# Nanobody design against ribosomal protein bL21

Target, bacterial large ribosomal subunit protein bL21: MYAVINFKGHQYKVKEGDKFVVNRLETEEGKNLTVKEVLMTFDEAETDIKVGHPFVEGGKVELKVLSHRLGDKIRVFKMKAKKRYMRNKGHRQNETVVEVVKIG

Starting nanobody, numbered sequentially rather than by an antibody scheme: QVQLVQSGGGLVQAGGSLRLSCAASVRNFSDYILGWYRQAPGKQRELVADIGRRGNTNYADSGKGRFTISRDNAKNTVYLQMNRLKPEDTAVYYCHAVRRGLTGTSAWGQGTQVTVSS

Predicted structure:
Amino acid sequence: MYAVINFKGHQYKVKEGDKFVVNRLETEEGKNLTVKEVLMTFDEAETDIKVGHPFVEGGKVELKVLSHRLGDKIRVFKMKAKKRYMRNKGHRQNETVVEVVKIG
Amino acid sequence: QVQLVQSGGGLVQAGGSLRLSCAASVRNFSDYILGWYRQAPGKQRELVADIGRRGNTNYADSGKGRFTISRDNAKNTVYLQMNRLKPEDTAVYYCHAVRRGLTGTSAWGQGTQVTVSS
């Protein structure tokens, strides 16, 4: 079974066991969270498709936090006001790795 | 589909070293965040170390200073060098691959037992 979810401003097509990286969540490592903004669900054969209006009634996806991490170091340019001045600095984004443990 | 095949591991005396390897069958290995997790009996799987696309690393406190993660993009392989092993490092070790912003392309390895005897 697949779901398309709306999570933290992005849409993800997921199935149980899938893992993906998002911006840092407050949920602790090893704990779960529930996503209720389920846009659609469908089976692997795509014969039983449910589309939300905007969300599938009773739809949910349970995510487990596997870890929190710092992302790769990148350069972040800062513009100074009124002078269009650029300032180069290093940054590592706080990220969370999640796993889809249950759909429905 | 991503497949991860692990090698290394086994039985070692306390104070010893092991090197774990994990080879990935993927086209775009350099795009993946690679990591090692471990699971001791009765415990949850926990992160040991991970390494980003640009080689930046993260280490859990339990192995910091003793463990080193590395990647060889030419060989599609991620490694965990474990030094000064302790009995509490005994666990099944799993390699892990994930891409930022994508789903359906992530994987766990099959697991390898590491046993550290005193």

All structures and effects described here come from computation, not from experiment.

## CDR3 and neighbouring loops

The first design has arginine in place of Gly104, a CDR3 residue that only grazes the target's Asp18. Predicted affinity decreases sharply. The model cannot place the nanobody reliably, so despite the nearby acid, this spot may need glycine's small size or flexibility.

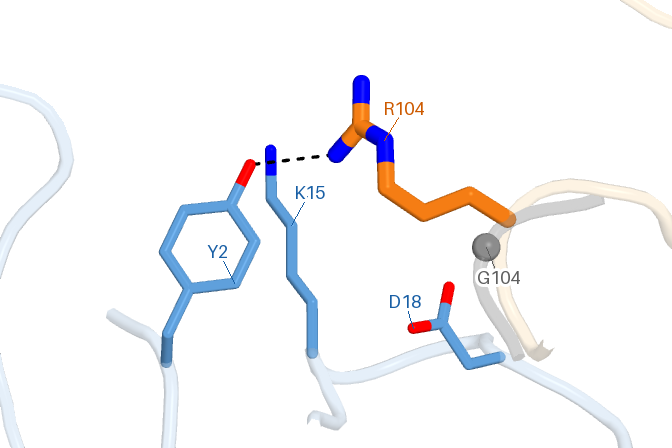
Arginine in place of Gly104 near target Tyr2, Lys15 and Asp18, with the old side chain gray, the new one orange and target residues blue. Dashes in these pictures mark polar contacts in a single prediction; only those that persist from model to model count as bonds in the text.

Next come asparagine in place of Gly52 in CDR2 and arginine in place of Gly101 in CDR3. Gly52 lightly touches target Arg69 and Asp72, and Gly101 brushes target Tyr12 and Val21. The pair ranks far worse. No dependable binding mode emerges, and this design alone cannot show which change is responsible.

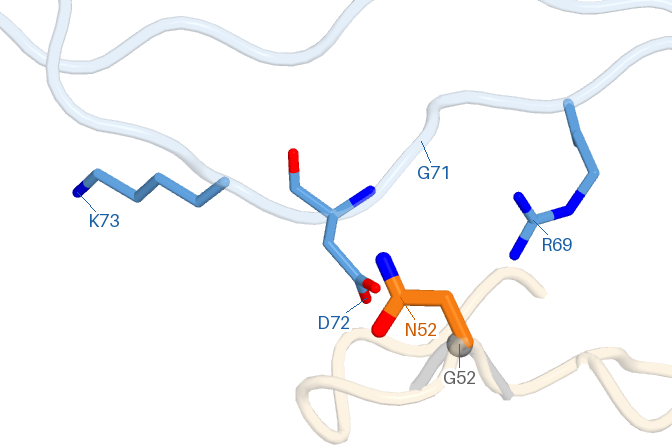
Asparagine in place of Gly52, laid onto the earlier pose, with target Arg69, Gly71, Asp72 and Lys73.

Isoleucine goes in place of Leu102, a CDR3 residue in marginal contact with target Lys19 and Phe20. The design ranks better and becomes the template. Isoleucine touches the target just as lightly, but the neighbouring Gly101 gains a backbone-to-backbone hydrogen bond with target Val21. Isoleucine's β-branch favors an extended backbone, which may help CDR3 pair with that strand.

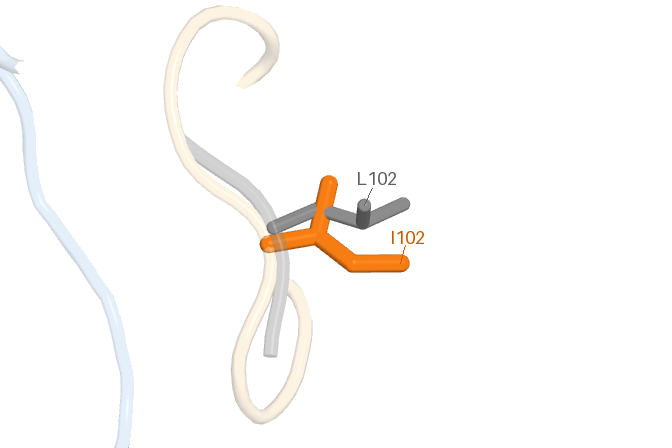
Isoleucine in place of Leu102, with no target residue close enough to be drawn.

Tyrosine in place of Asn58 is combined with glutamate in place of Thr103. Asn58, in CDR2, rests on target Arg69 and hydrogen-bonds to the Leu70 backbone, while Thr103, in CDR3, sits against target Tyr12 and Phe20 and bonds to the Lys13 backbone. By the model, this nanobody is much less likely to bind. Its placement is uncertain, perhaps because both loops give up a compact polar anchor at once.

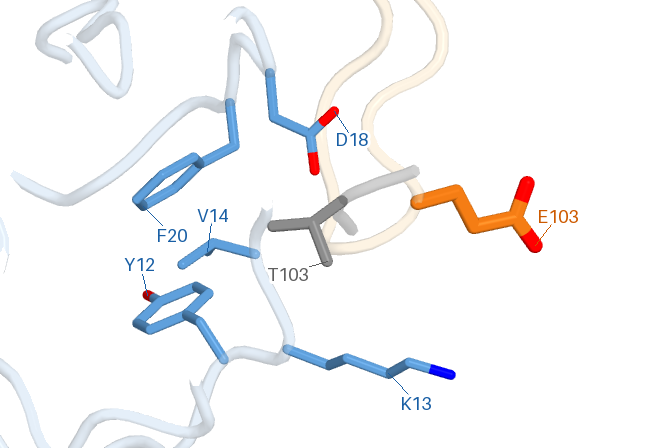
Glutamate in place of Thr103, with target Tyr12, Lys13, Val14, Asp18 and Phe20.

Arginine in place of Gly101, whose backbone now pairs with target Val21, returns on its own. Predicted affinity increases, and the change joins the template. Arg101 keeps that pairing while lying against target His10 and hydrogen-bonding to it, so the added reach probably helps. The result also casts suspicion on Asn52 in the earlier pair, although that template still had Leu102.

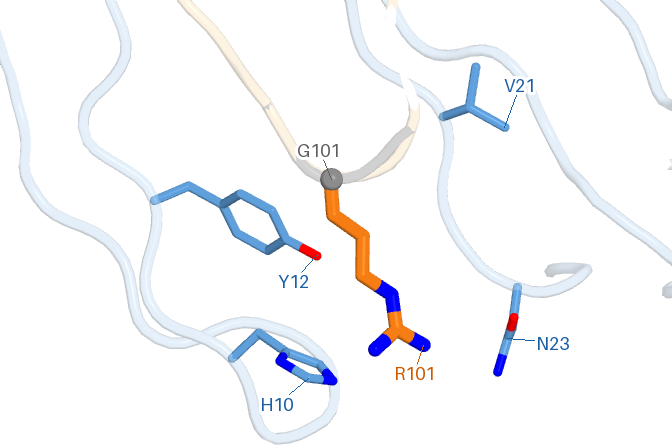
Arginine in place of Gly101, with target His10, Tyr12, Val21 and Asn23.

The next design has valine in place of Arg100 and leucine in place of Ile102. Arg100, in CDR3, hydrogen-bonds to target Asn23 and forms a salt bridge with Glu95, while Ile102 skims target Lys19 and Phe20. The design ranks far worse. Valine meets target Val21 but makes neither polar contact, leucine stays peripheral, and CDR2 loses bonds to target Lys73 and Arg92. The missing polar contacts may matter, but the design also undoes a favorable change.

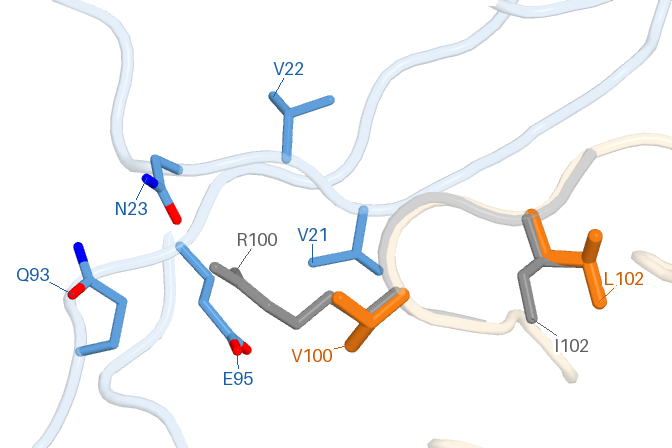
Valine in place of Arg100 and leucine in place of Ile102, with target Val21, Val22, Asn23, Gln93 and Glu95.

## CDR2 along the target's Leu70 to Lys73

Leucine is tried in place of Asn56, which lies against target Asp72 and Lys73 and hydrogen-bonds to the Lys73 backbone. Predicted affinity decreases. Leucine settles instead against target Leu70, Gly71 and Arg92, and the nanobody's Thr57 loses its backbone bond to Arg92. The new nonpolar contact apparently cannot make up for the lost hydrogen bonds.

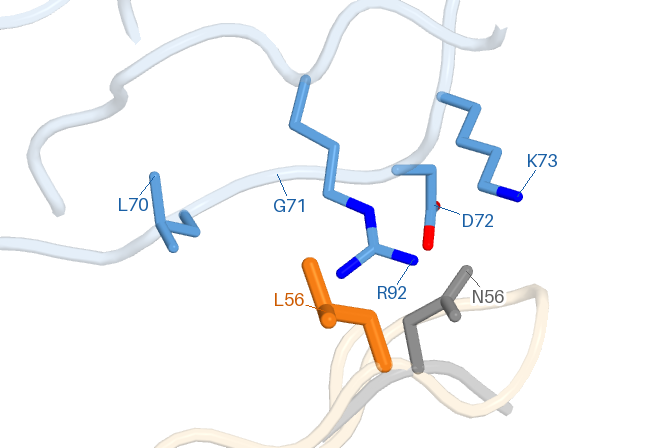
Leucine in place of Asn56, with target Leu70, Gly71, Asp72, Lys73 and Arg92.

With glutamate in place of Asn58, the change falls on the residue that contacts target Arg69 and the Leu70 backbone. This design ranks much worse. Glutamate keeps both contacts, so they do not explain the result. Nearby, the nanobody's Asn56 lets go of target Lys73 and Thr57 loses its bond to Arg92, suggesting that CDR2 shifts unfavorably even though other bonds form.

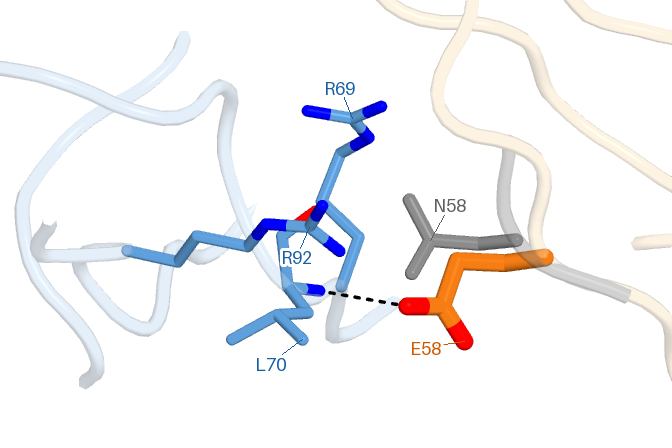
Glutamate in place of Asn58, with target Arg69, Leu70 and Arg92.

Another design puts arginine in place of Asn56, the partner of target Asp72 and Lys73. The model finds it less likely to bind. Arg56 makes backbone hydrogen bonds with target Arg69 and Asp72 and lies along the loop, but its positive charge comes close to target Arg92. As with leucine, the bonds from position 56 to Lys73 and from Thr57 to Arg92 disappear, which suggests that bulky side chains fit poorly here.

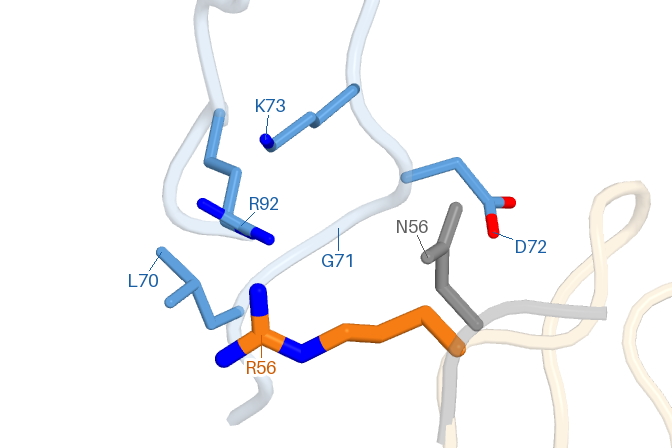
Arginine in place of Asn56, with target Leu70, Gly71, Asp72, Lys73 and Arg92.

## Contacts of both loops with the target's strands

Asparagine goes in place of Thr103, which nestles against target Tyr12 and Phe20 and bonds to the Lys13 backbone. Predicted affinity falls steeply. Asparagine only brushes target Lys13 and Asp18, and the nanobody's Arg99 and Arg101 both lose their backbone pairing with target Val21. Threonine offers a methyl group for aromatic neighbours and a hydroxyl for the backbone, a combination that seems to hold CDR3 in position.

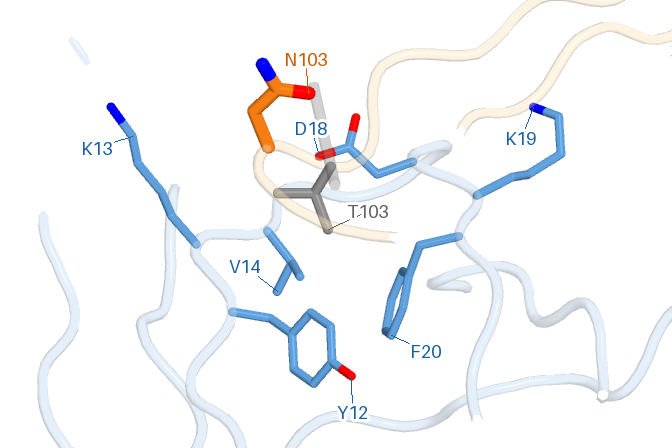
Asparagine in place of Thr103, with target Tyr12, Lys13, Val14, Asp18, Lys19 and Phe20.

Proline in place of Asp50 accompanies serine in place of Ile102. Asp50, at the base of CDR2, forms a salt bridge with target Arg69, whereas Ile102 hardly reaches target Lys19 and Phe20. The design ranks far worse, and the model finds no trustworthy arrangement for it. Proline removes a charge partner and may distort the nanobody's strand, but its effect cannot be separated from serine's.

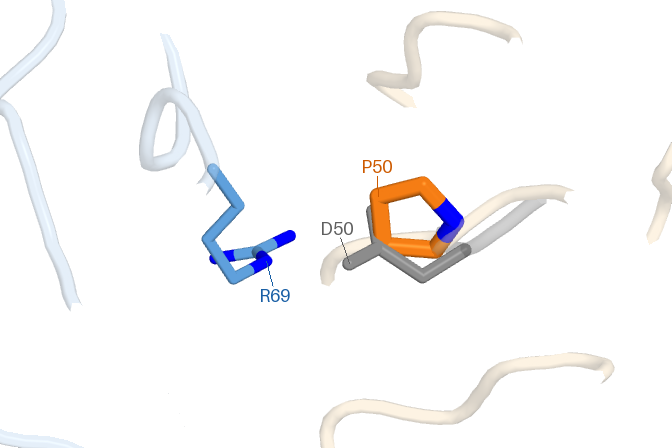
Proline in place of Asp50, laid onto the earlier pose, with target Arg69.

Next are serine in place of Asn56, which contacts target Asp72 and Lys73, and tyrosine in place of Arg100, which bonds to target Asn23 and Glu95. By the model, binding becomes more likely, and both changes enter the template. Serine keeps the bond to the Lys73 backbone, and the backbones of Gly55 and Ser56 now bond to Asp72. Tyrosine gives up the salt bridge but retains the Asn23 bond and lies against target Val21 and Glu95. Either a closer CDR2 fit or the ring's packing could account for the gain.

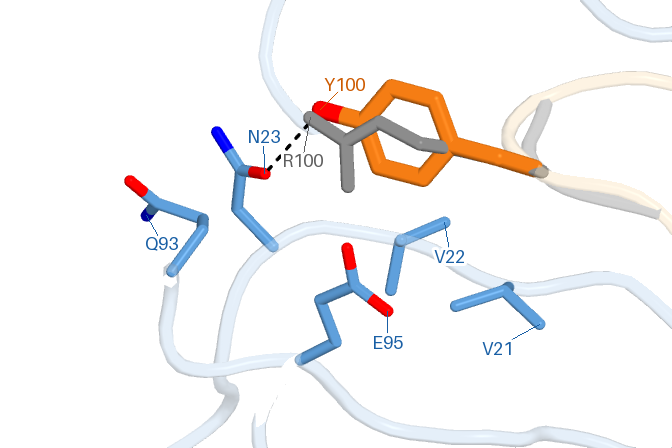
Tyrosine in place of Arg100, with target Val21, Val22, Asn23, Gln93 and Glu95.

## CDR2 around the target's Arg69 and Asp72

Threonine is tried in place of Arg53, whose backbone hydrogen-bonds to target Asp72. Predicted affinity is essentially unchanged, so the template keeps arginine. Threonine preserves the backbone bond and adds a side-chain bond to Asp72, suggesting that the main chain does the useful work here.

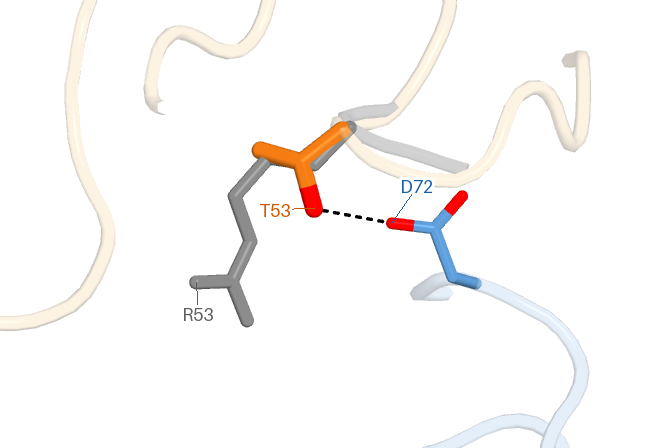
Threonine in place of Arg53, with target Asp72.

One design combines leucine in place of Ser56 with tyrosine in place of His96. Ser56 bonds to target Asp72 and Lys73, while His96, in CDR3, only grazes target Lys19 and Val97. It ranks far worse. Leucine again turns toward target Leu70, Gly71 and Arg92, the nanobody's Gly55 and Thr57 lose backbone bonds, and tyrosine finds no lasting contact. Leucine's earlier result makes it a likely contributor, though tyrosine may add to the loss.

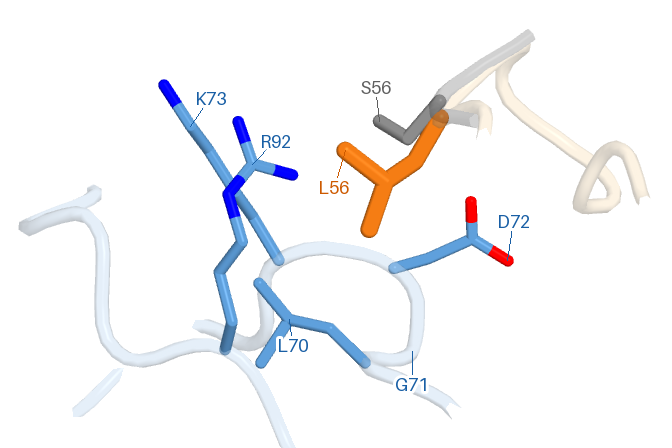
Leucine in place of Ser56, with target Leu70, Gly71, Asp72, Lys73 and Arg92.

Tyrosine in place of Asn58 now appears alone, replacing a residue that sits against target Arg69 and Leu70 and bonds to the latter's backbone. Predicted affinity decreases greatly. The ring makes only faint contact with target His68, and the nanobody's Gly55, Ser56 and Thr57 each lose a hydrogen bond. As with glutamate, a larger side chain seems to dislodge CDR2.

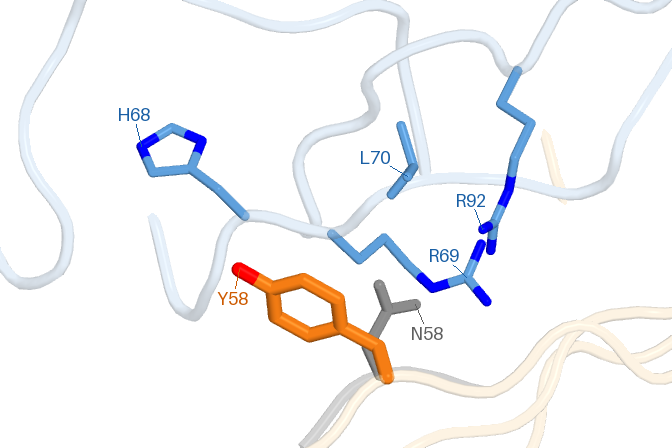
Tyrosine in place of Asn58, with target His68, Arg69, Leu70 and Arg92.

Proline goes in place of Ile51, a CDR2 residue that scarcely touches target Arg69. The model considers this design far less likely to bind and cannot position it with confidence. Proline lacks a backbone NH and restricts the chain, so it probably disrupts the strand supporting CDR2.

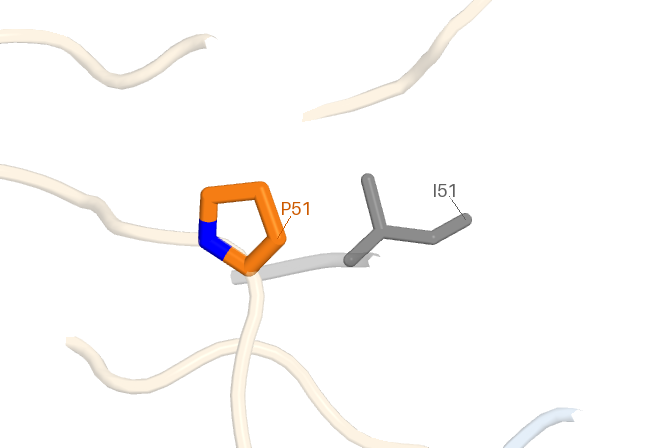
Proline in place of Ile51, with no target residue close enough to be drawn.

Aspartate is tried in place of Gly52, which sits lightly against target Arg69 and Asp72. The design ranks much worse. Aspartate forms a salt bridge with Arg69 but also approaches the like-charged Asp72, which loses its bonds to the backbones of the nanobody's Arg53, Arg54 and Gly55. Repulsion may contribute, and the earlier design with neutral asparagine hints that space is also tight.

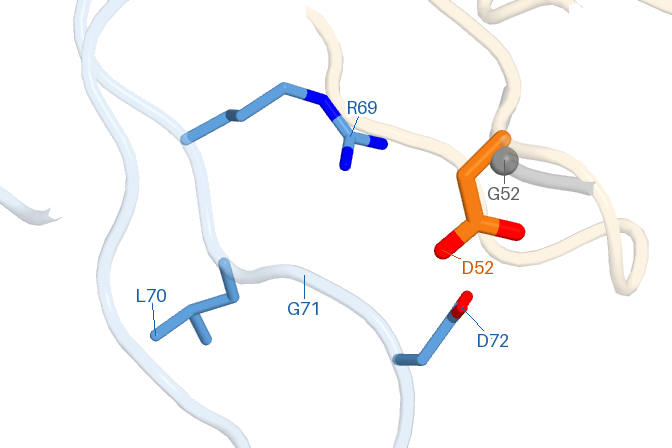
Aspartate in place of Gly52, with target Arg69, Leu70, Gly71 and Asp72.

## The whole interface

The best design carries Ser56, Tyr100, Arg101 and Ile102. It ranks far better than the starting nanobody, and its interface is predicted with confidence.

Final sequence: QVQLVQSGGGLVQAGGSLRLSCAASVRNFSDYILGWYRQAPGKQRELVADIGRRGSTNYADSGKGRFTISRDNAKNTVYLQMNRLKPEDTAVYYCHAVRYRITGTSAWGQGTQVTVSS

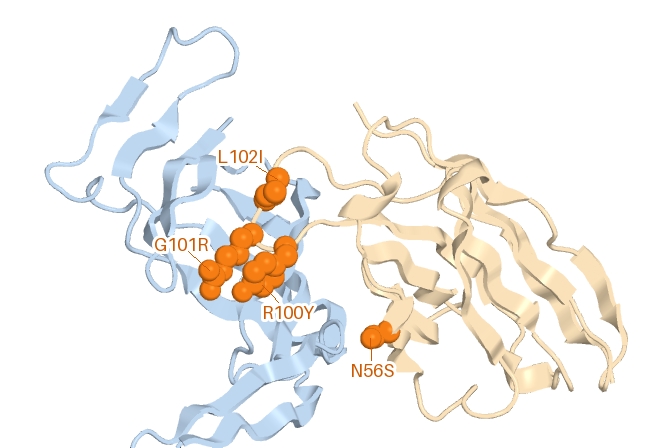
The final complex, with the target pale blue, the nanobody pale orange and side chains that differ from the start as orange spheres.

The predictions favor a binder that hydrogen-bonds to the target's backbone in two regions. In CDR3, this means pairing with target Val21, with isoleucine at 102 and threonine at 103 against target Tyr12 and Phe20. Arginine at 101 reaches target His10, and position 100 appears to suit a large side chain that can bond to target Asn23.

In CDR2, they favor glycine at 52, a small polar residue at 56 and asparagine at 58. These let the loop's backbone bond to target Asp72 and Arg92 while Asp50 pairs with target Arg69. The framework's Tyr37, Leu47 and Trp108 cover target Lys19, Leu66 and Ser67 between them, though none was varied.

The model disfavors bulk at 56 and 58, replacements for Gly52, Thr103 or Gly104, and proline at the base of CDR2. A new salt bridge does not appear worth the loss of backbone hydrogen bonds.